# Side-chain changes in a minibinder against a Fusobacterium CRISPR-associated protein

The target was a CRISPR-associated protein from Fusobacterium: MKKIILLFSHTLTEPQIKELKEEWNCNEIIYMPDELKSKWMGVTDDIDINQFKKFLLDNLQKGDYVLIQGEWGLTYNMINFAKKNNFIPLYAGTIRKVTEYKEGDKVIKNSVFSHTKFKKY

The starting design was a 67-residue minibinder: DQLMRFLRLFRRDQRDAGRDVRLVPRGDSVTVTVTAPDGRTHTETFRRGDDADDAIRRLMELQAQAQ

Predicted complex (target, then binder):
Amino acid sequence: MKKIILLFSHTLTEPQIKELKEEWNCNEIIYMPDELKSKWMGVTDDIDINQFKKFLLDNLQKGDYVLIQGEWGLTYNMINFAKKNNFIPLYAGTIRKVTEYKEGDKVIKNSVFSHTKFKKY
Amino acid sequence: DQLMRFLRLFRRDQRDAGRDVRLVPRGDSVTVTVTAPDGRTHTETFRRGDDADDAIRRLMELQAQAQ
Repeated sequence: MKKIILLFSHTLTEPQIKELKEEWNCNEIIYMPDELKSKWMGVTDDIDINQFKKFLLDNLQKGDYVLIQGEWGLTYNMINFAKKNNFIPLYAGTIRKVTEYKEGDKVIKNSVFSHTKFKKY
Repeated sequence: DQLMRFLRLFRRDQRDAGRDVRLVPRGDSVTVTVTAPDGRTHTETFRRGDDADDAIRRLMELQAQAQ
């Protein structure tokens, strides 16, 4: 059974947790401590990325997963780090669903983003 | 412009690794050309509306092609 670290701003939904168990052989989900999560979400130019690298090294083994979705630069750096250490970086794939209906003479469009599946970088 | 900041970071990393990268902005897109050590070029176009995670994956593939 594999582990996954979440470098991710949200808690996983039940369907996402089920997918990890059934499709990815993964039943241990590791969330960031609150302090680290705050740094992931509030990125500054002087952020110390080594804290995230240490978090991965302390908790993952070769072949384990890391879900990486954040600021583009942090995401890029952590993908490279994960691959270098034989961790498997993932993201949550989504699809935009657009519905249209009439309201008087107007056509109204709504967009909803739904999880499809986890994908490898 | 988040896309350009990201692509400049990528360019810096590639140059540190000995590969040349050219960024050509065109309206809502940026064309990225990576020159491999053997002189061959590999090109990909990124749009500001692209899904960021998919764009990063495509960029990592471009890097791999240029090894």

The site on the target comprised a helical stretch (W72 to N77, I79, N80 and K83), the loop preceding it (Q69 to E71), strand residues Y91, K119 and K120, and the terminal Y121. Below, residues numbered 69 or higher belong to the target, and all others to the binder. Nothing was measured in a lab: every structure was computed, and each effect was judged by how a structure prediction model rated the interface. Each variant was built on the best design up to that point, called the working design.

1. A52→S/A55→L changed a loop residue and a nearby position in the binder's second helix. The starting design could not be placed reliably on the target, so neither alanine had contacts to assign. The variant was predicted to bind far better and became the working design. Both new side chains lay against target W72, and S52 also hydrogen-bonded to it. Covering this large ring probably helped seat the binder, though neither mutation could be credited alone.

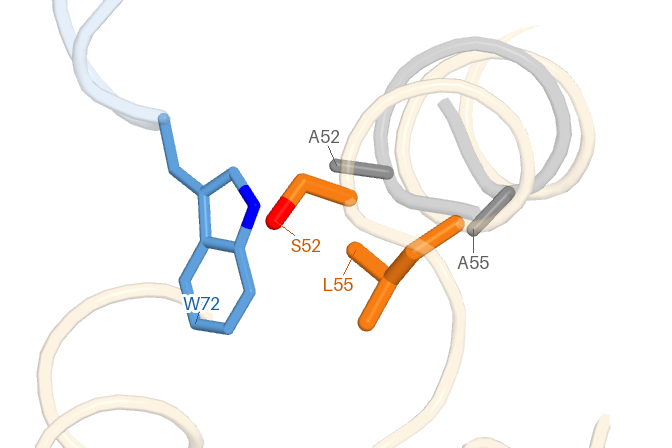
A52→S/A55→L beside target W72, with old side chains in gray, new ones in orange and the target in blue. In every panel, a dashed line is a polar contact in that particular model; the description keeps to bonds found in a majority of the models.

2. L3→F put an aromatic ring in place of a first-helix leucine that rested on target W72. It underperformed in silico by a wide margin and was dropped. F3 still reached W72, but binder Q2 and L55 no longer did, suggesting that the ring crowded its neighbors off the tryptophan.

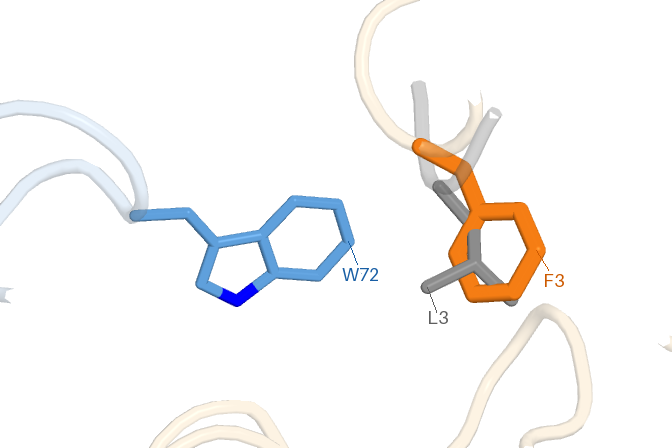
L3→F next to target W72.

3. L9→M/Q63→Y altered a leucine touching target Y76 and a glutamine hydrogen-bonded to Y76 and N80. The pair was predicted to impair binding severely, and the working design stood. With no dependable model of the complex, the effect of losing the glutamine's amide could not be separated from that of the methionine.

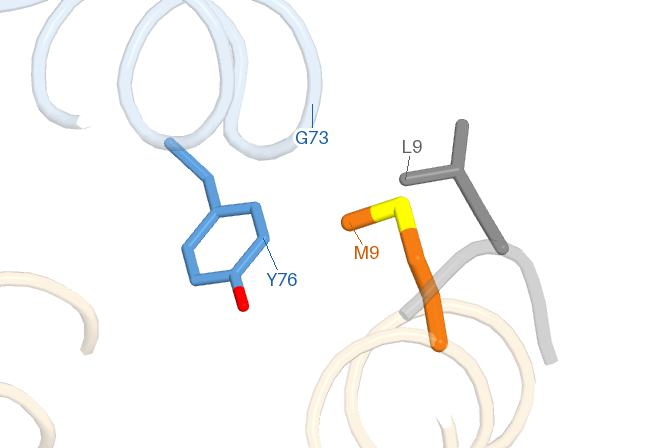
L9→M with target G73 and Y76.

4. F6→Y/S52→E added a hydroxyl to a ring lying against target W72, G73 and Y76, and replaced the serine bonded to W72 with an acid. This variant was expected to be a much weaker binder and was set aside. Its placement was uncertain. Burying either a hydroxyl or a charge without a partner could have been costly.

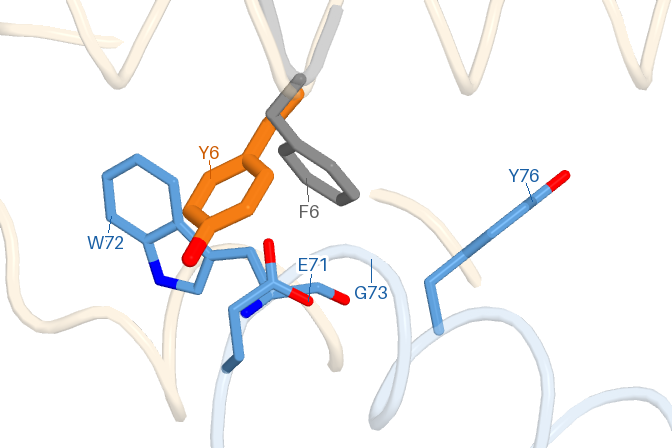
F6→Y, overlaid on the earlier design's pose, with target E71, W72, G73 and Y76.

5. F6→M/S52→L gave nonpolar replacements to the same two residues, both in contact with target W72. Binding was predicted to be far worse, so the pair was not kept. No trustworthy arrangement of the chains emerged, leaving open whether one mutation or their combination in these surroundings was responsible.

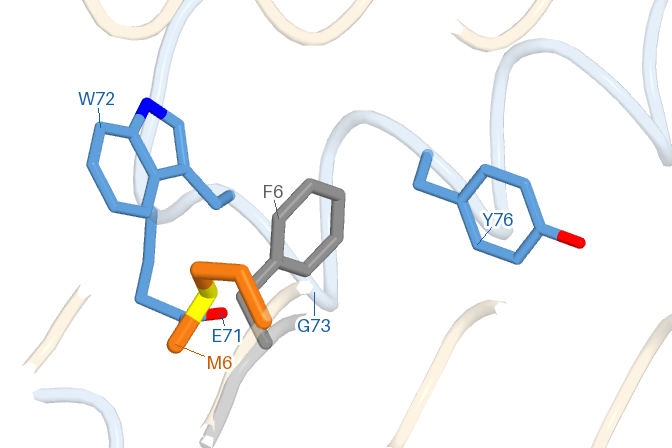
F6→M, superimposed on the earlier design's pose, near target E71, W72, G73 and Y76.

6. D53→P, at the start of the second helix, removed an aspartate that touched and hydrogen-bonded to target Q69. It outperformed the working design in silico and was carried forward. P53 settled against target Y91 and Y121, and binder R57 gained contact with Y121, although S52 lost its hydrogen bond to W72. Proline suits the first turn of a helix, and its ring probably offered the tyrosines a better surface than a carboxylate had.

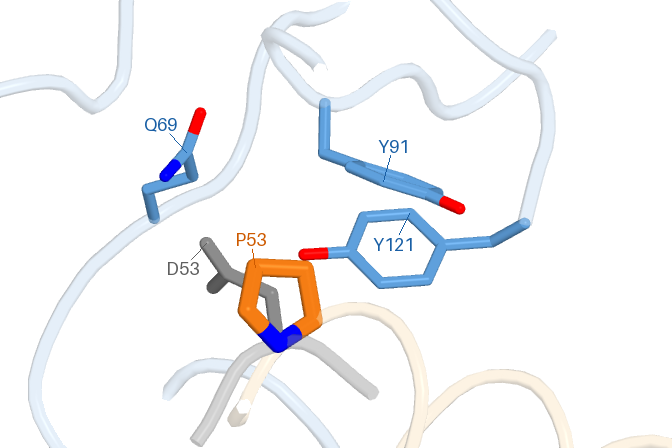
D53→P among target Q69, Y91 and Y121.

7. L3→M exchanged the branched leucine on target W72 for a more flexible chain. The result was expected to be a weaker binder, so leucine stayed. M3 kept the W72 contact and P53 reached target Q69, but Q63 lost its hydrogen bond to N80. Together with the phenylalanine result, this suggested that leucine's shape mattered beyond its hydrophobicity.

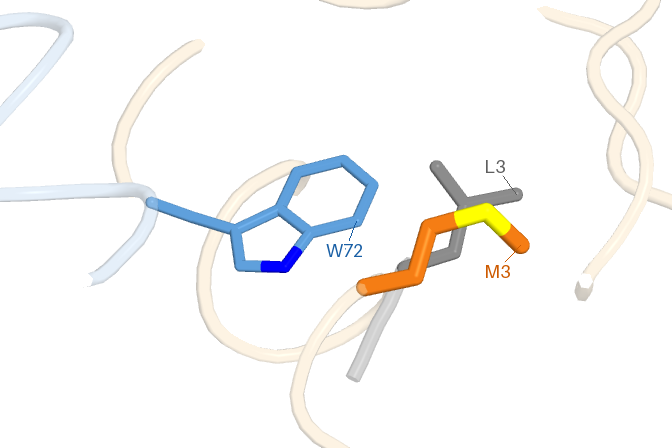
L3→M beside target W72.

8. L9→E introduced a charge where leucine had lain against target Y76. The mutation was predicted to impair binding greatly and was discarded. E9 made no consistent contact with the target, and binder D13 stopped leaning on Y76, though S52 regained its bond to W72. Glutamate probably favored water over the ring that leucine had covered.

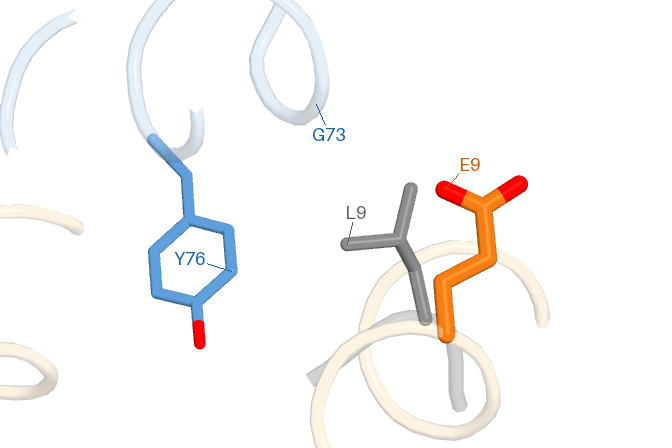
L9→E near target G73 and Y76.

9. Q63→Y, now on its own, replaced the glutamine bonded to target Y76 and N80. It was predicted to bind far worse, and glutamine was retained. Y63 found no lasting partner, and gains elsewhere (S52 to W72, P53 to Q69, R57 to Y91) did not compensate. The rigid tyrosine apparently could not reproduce the amide's hydrogen-bonding geometry.

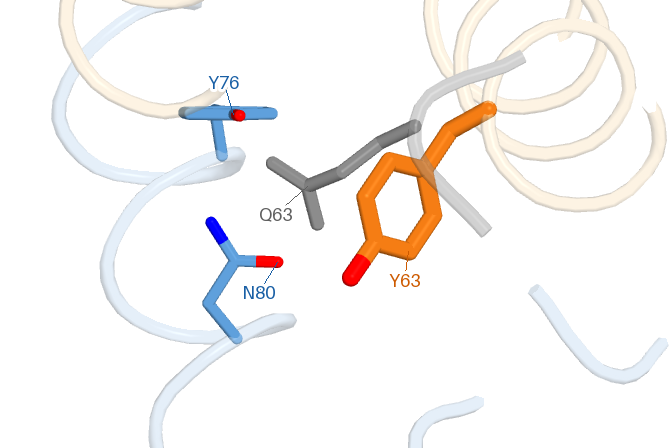
Q63→Y with target Y76 and N80.

10. D54→P/R57→W changed an aspartate that grazed target Y91 and an arginine resting on Y121. The variant heavily underperformed in silico and was not adopted. The new residues made much the same contacts, but binder D13 lost its hydrogen bond to Y76 and I56 came away from W72. A second consecutive proline or the bulky tryptophan may have shifted the binder.

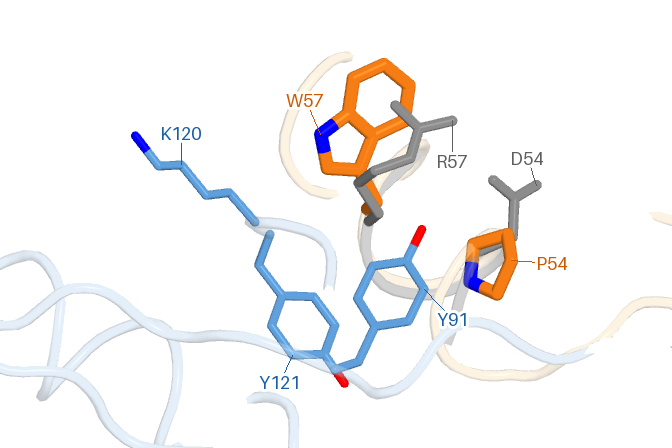
D54→P/R57→W alongside target Y91, K120 and Y121.

11. Q14→V/M60→N replaced a glutamine hydrogen-bonded to target Y76 and a methionine lying across Y76 and I79. A much weaker binder was expected, and neither mutation was kept. The complex was too uncertain for contacts to be read. A short, polar asparagine may have suited the nonpolar patch poorly, though valine could also have unsettled the first helix.

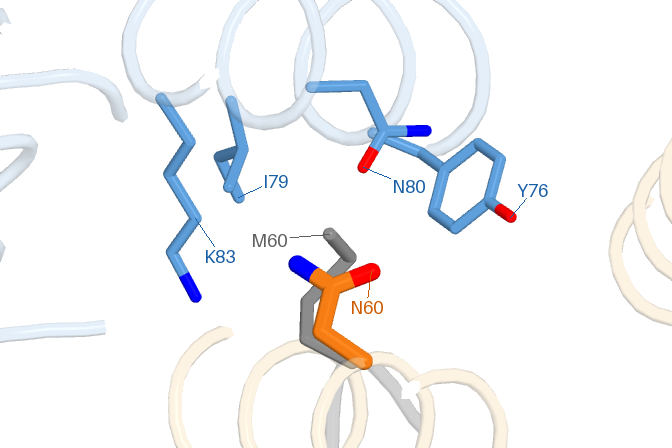
M60→N with target Y76, I79, N80 and K83.

12. L3→A/I56→V shortened two side chains on target W72, of which I56 also met T75 and Y121. This was predicted to impair binding sharply, leaving the working design unchanged. The binder no longer had a well-defined position, plausibly because too little nonpolar surface remained around W72.

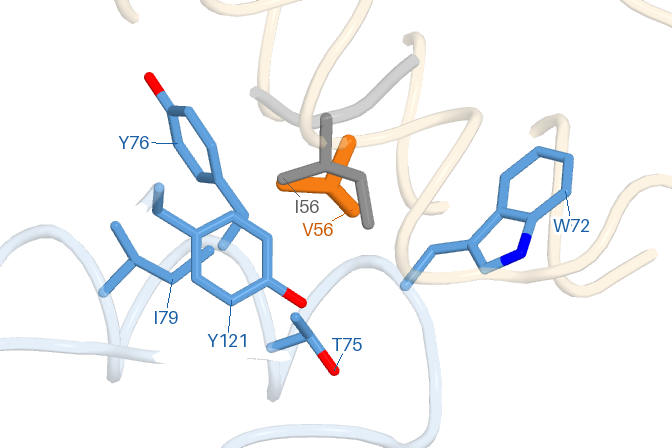
I56→V amid target W72, T75, Y76, I79 and Y121.

13. F6→Y/F10→W enlarged two rings that touched target Y76, with F6 also reaching W72 and G73. The variant was predicted to bind far worse and was dropped. No reliable complex was available to explain why. Both variants containing Y6 had fared badly, but each carried a second mutation, so tyrosine's own effect remained unresolved.

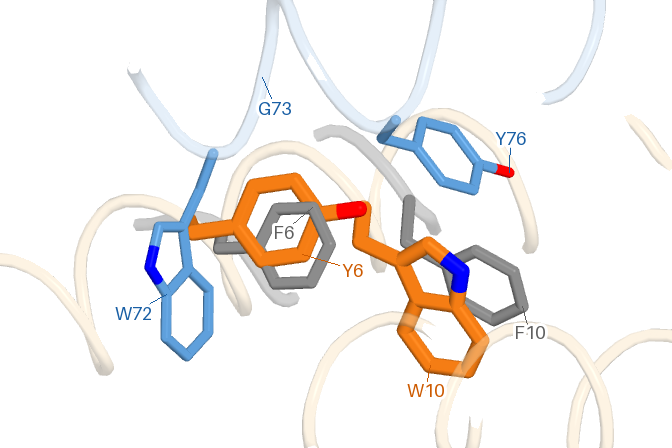
F6→Y/F10→W with target W72, G73 and Y76.

14. F6→M/L55→A replaced the ring spanning target W72, G73 and Y76, and returned the leucine on W72 to alanine. The combination was predicted to improve binding and became the working design. M6 touched W72 and Y76, and A55 still reached W72. Binder Q2 gained a hydrogen bond to the W72 backbone and R5 a salt bridge with E71, while Q14 lost its bond to Y76 and S52 eased away from W72. Less bulk may have let the first helix sit more favorably. M6 had also appeared in variant 5, alongside L52, D53 and L55, so its value probably depended on the rest of the design.

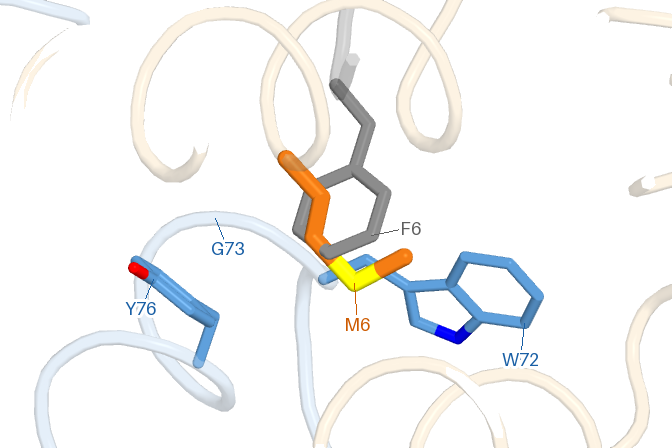
F6→M beside target W72, G73 and Y76.

15. R5→M/I56→W removed the arginine that paired with target E71 and touched G73, and enlarged the isoleucine set among W72, T75 and Y121. In silico it underperformed by a large margin, and it was not retained. No convincing placement was found. Loss of the salt bridge, crowding by tryptophan, or both could have been responsible.

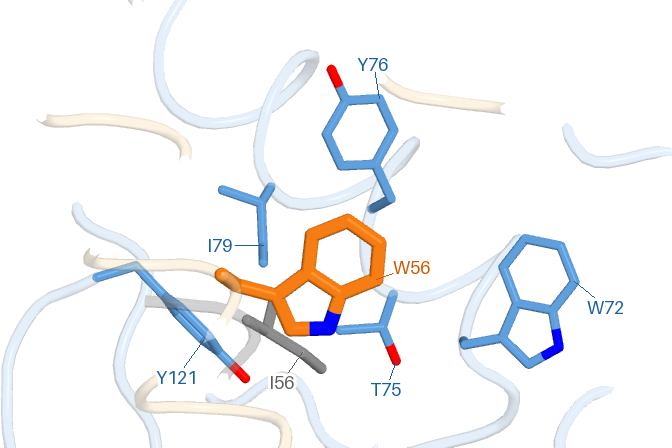
I56→W among target W72, T75, Y76, I79 and Y121.

16. L9→M/S52→R changed the leucine on target G73 and Y76 and a serine that now only brushed W72. The variant was expected to be a weaker binder, so the working design remained. M9 kept leucine's contacts, while R52 lay on W72 and hydrogen-bonded to the G70 backbone. Binder Q2 and M6 gained contacts with E71 and G73, respectively, but Q2 lost its backbone bond to W72, R5 its packing against E71, and D54 its contact with Y91. The rearrangement seemingly cost more than it returned.

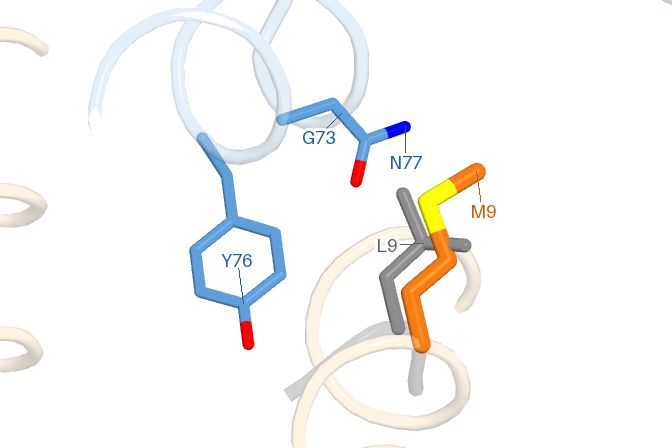
L9→M near target G73, Y76 and N77.

The best design overall was variant 14, which differed from the start by F6→M/A52→S/D53→P and was predicted to bind far better than it: DQLMRMLRLFRRDQRDAGRDVRLVPRGDSVTVTVTAPDGRTHTETFRRGDDSPDAIRRLMELQAQAQ

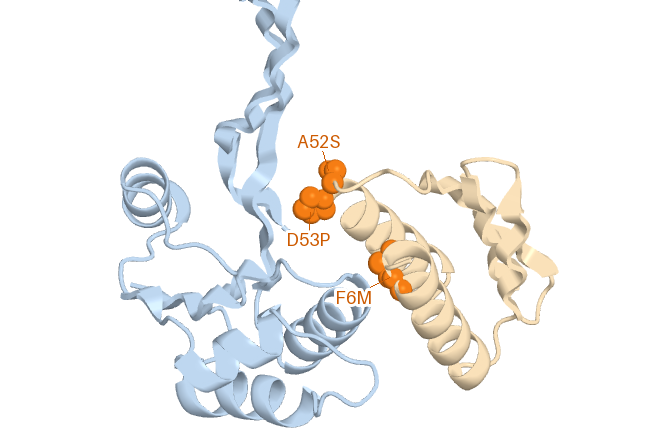
The final complex, with the target in pale blue, the binder in pale orange and side chains that differ from the start as orange spheres.

In the confidently modelled final interface, the predictions favored nonpolar cover for the target's aromatic rings. Binder L3, M6, A55 and I56 surrounded W72, while M6, L9, F10, L59 and M60 covered Y76. P53 and R57 lay against Y91 and Y121. Polar side chains completed the fit: binder Q2 bonded to the W72 backbone, D13 to Y76, D54 and R57 to Y91, and Q63 to Y76 and N80, with salt bridges from R5 to E71 and from D54 to K119.

Single mutations gave the clearest guidance. The predictions preferred leucine over phenylalanine or methionine at binder position 3, leucine over an acid at 9, proline over aspartate at 53, and glutamine over tyrosine at 63. Paired mutations argued more tentatively against larger rings at 6 and 10, resizing I56, a short polar residue at 60, and replacing S52 with something bigger. Overall, they favored medium-sized hydrophobic side chains and well-placed polar partners over added aromatic bulk.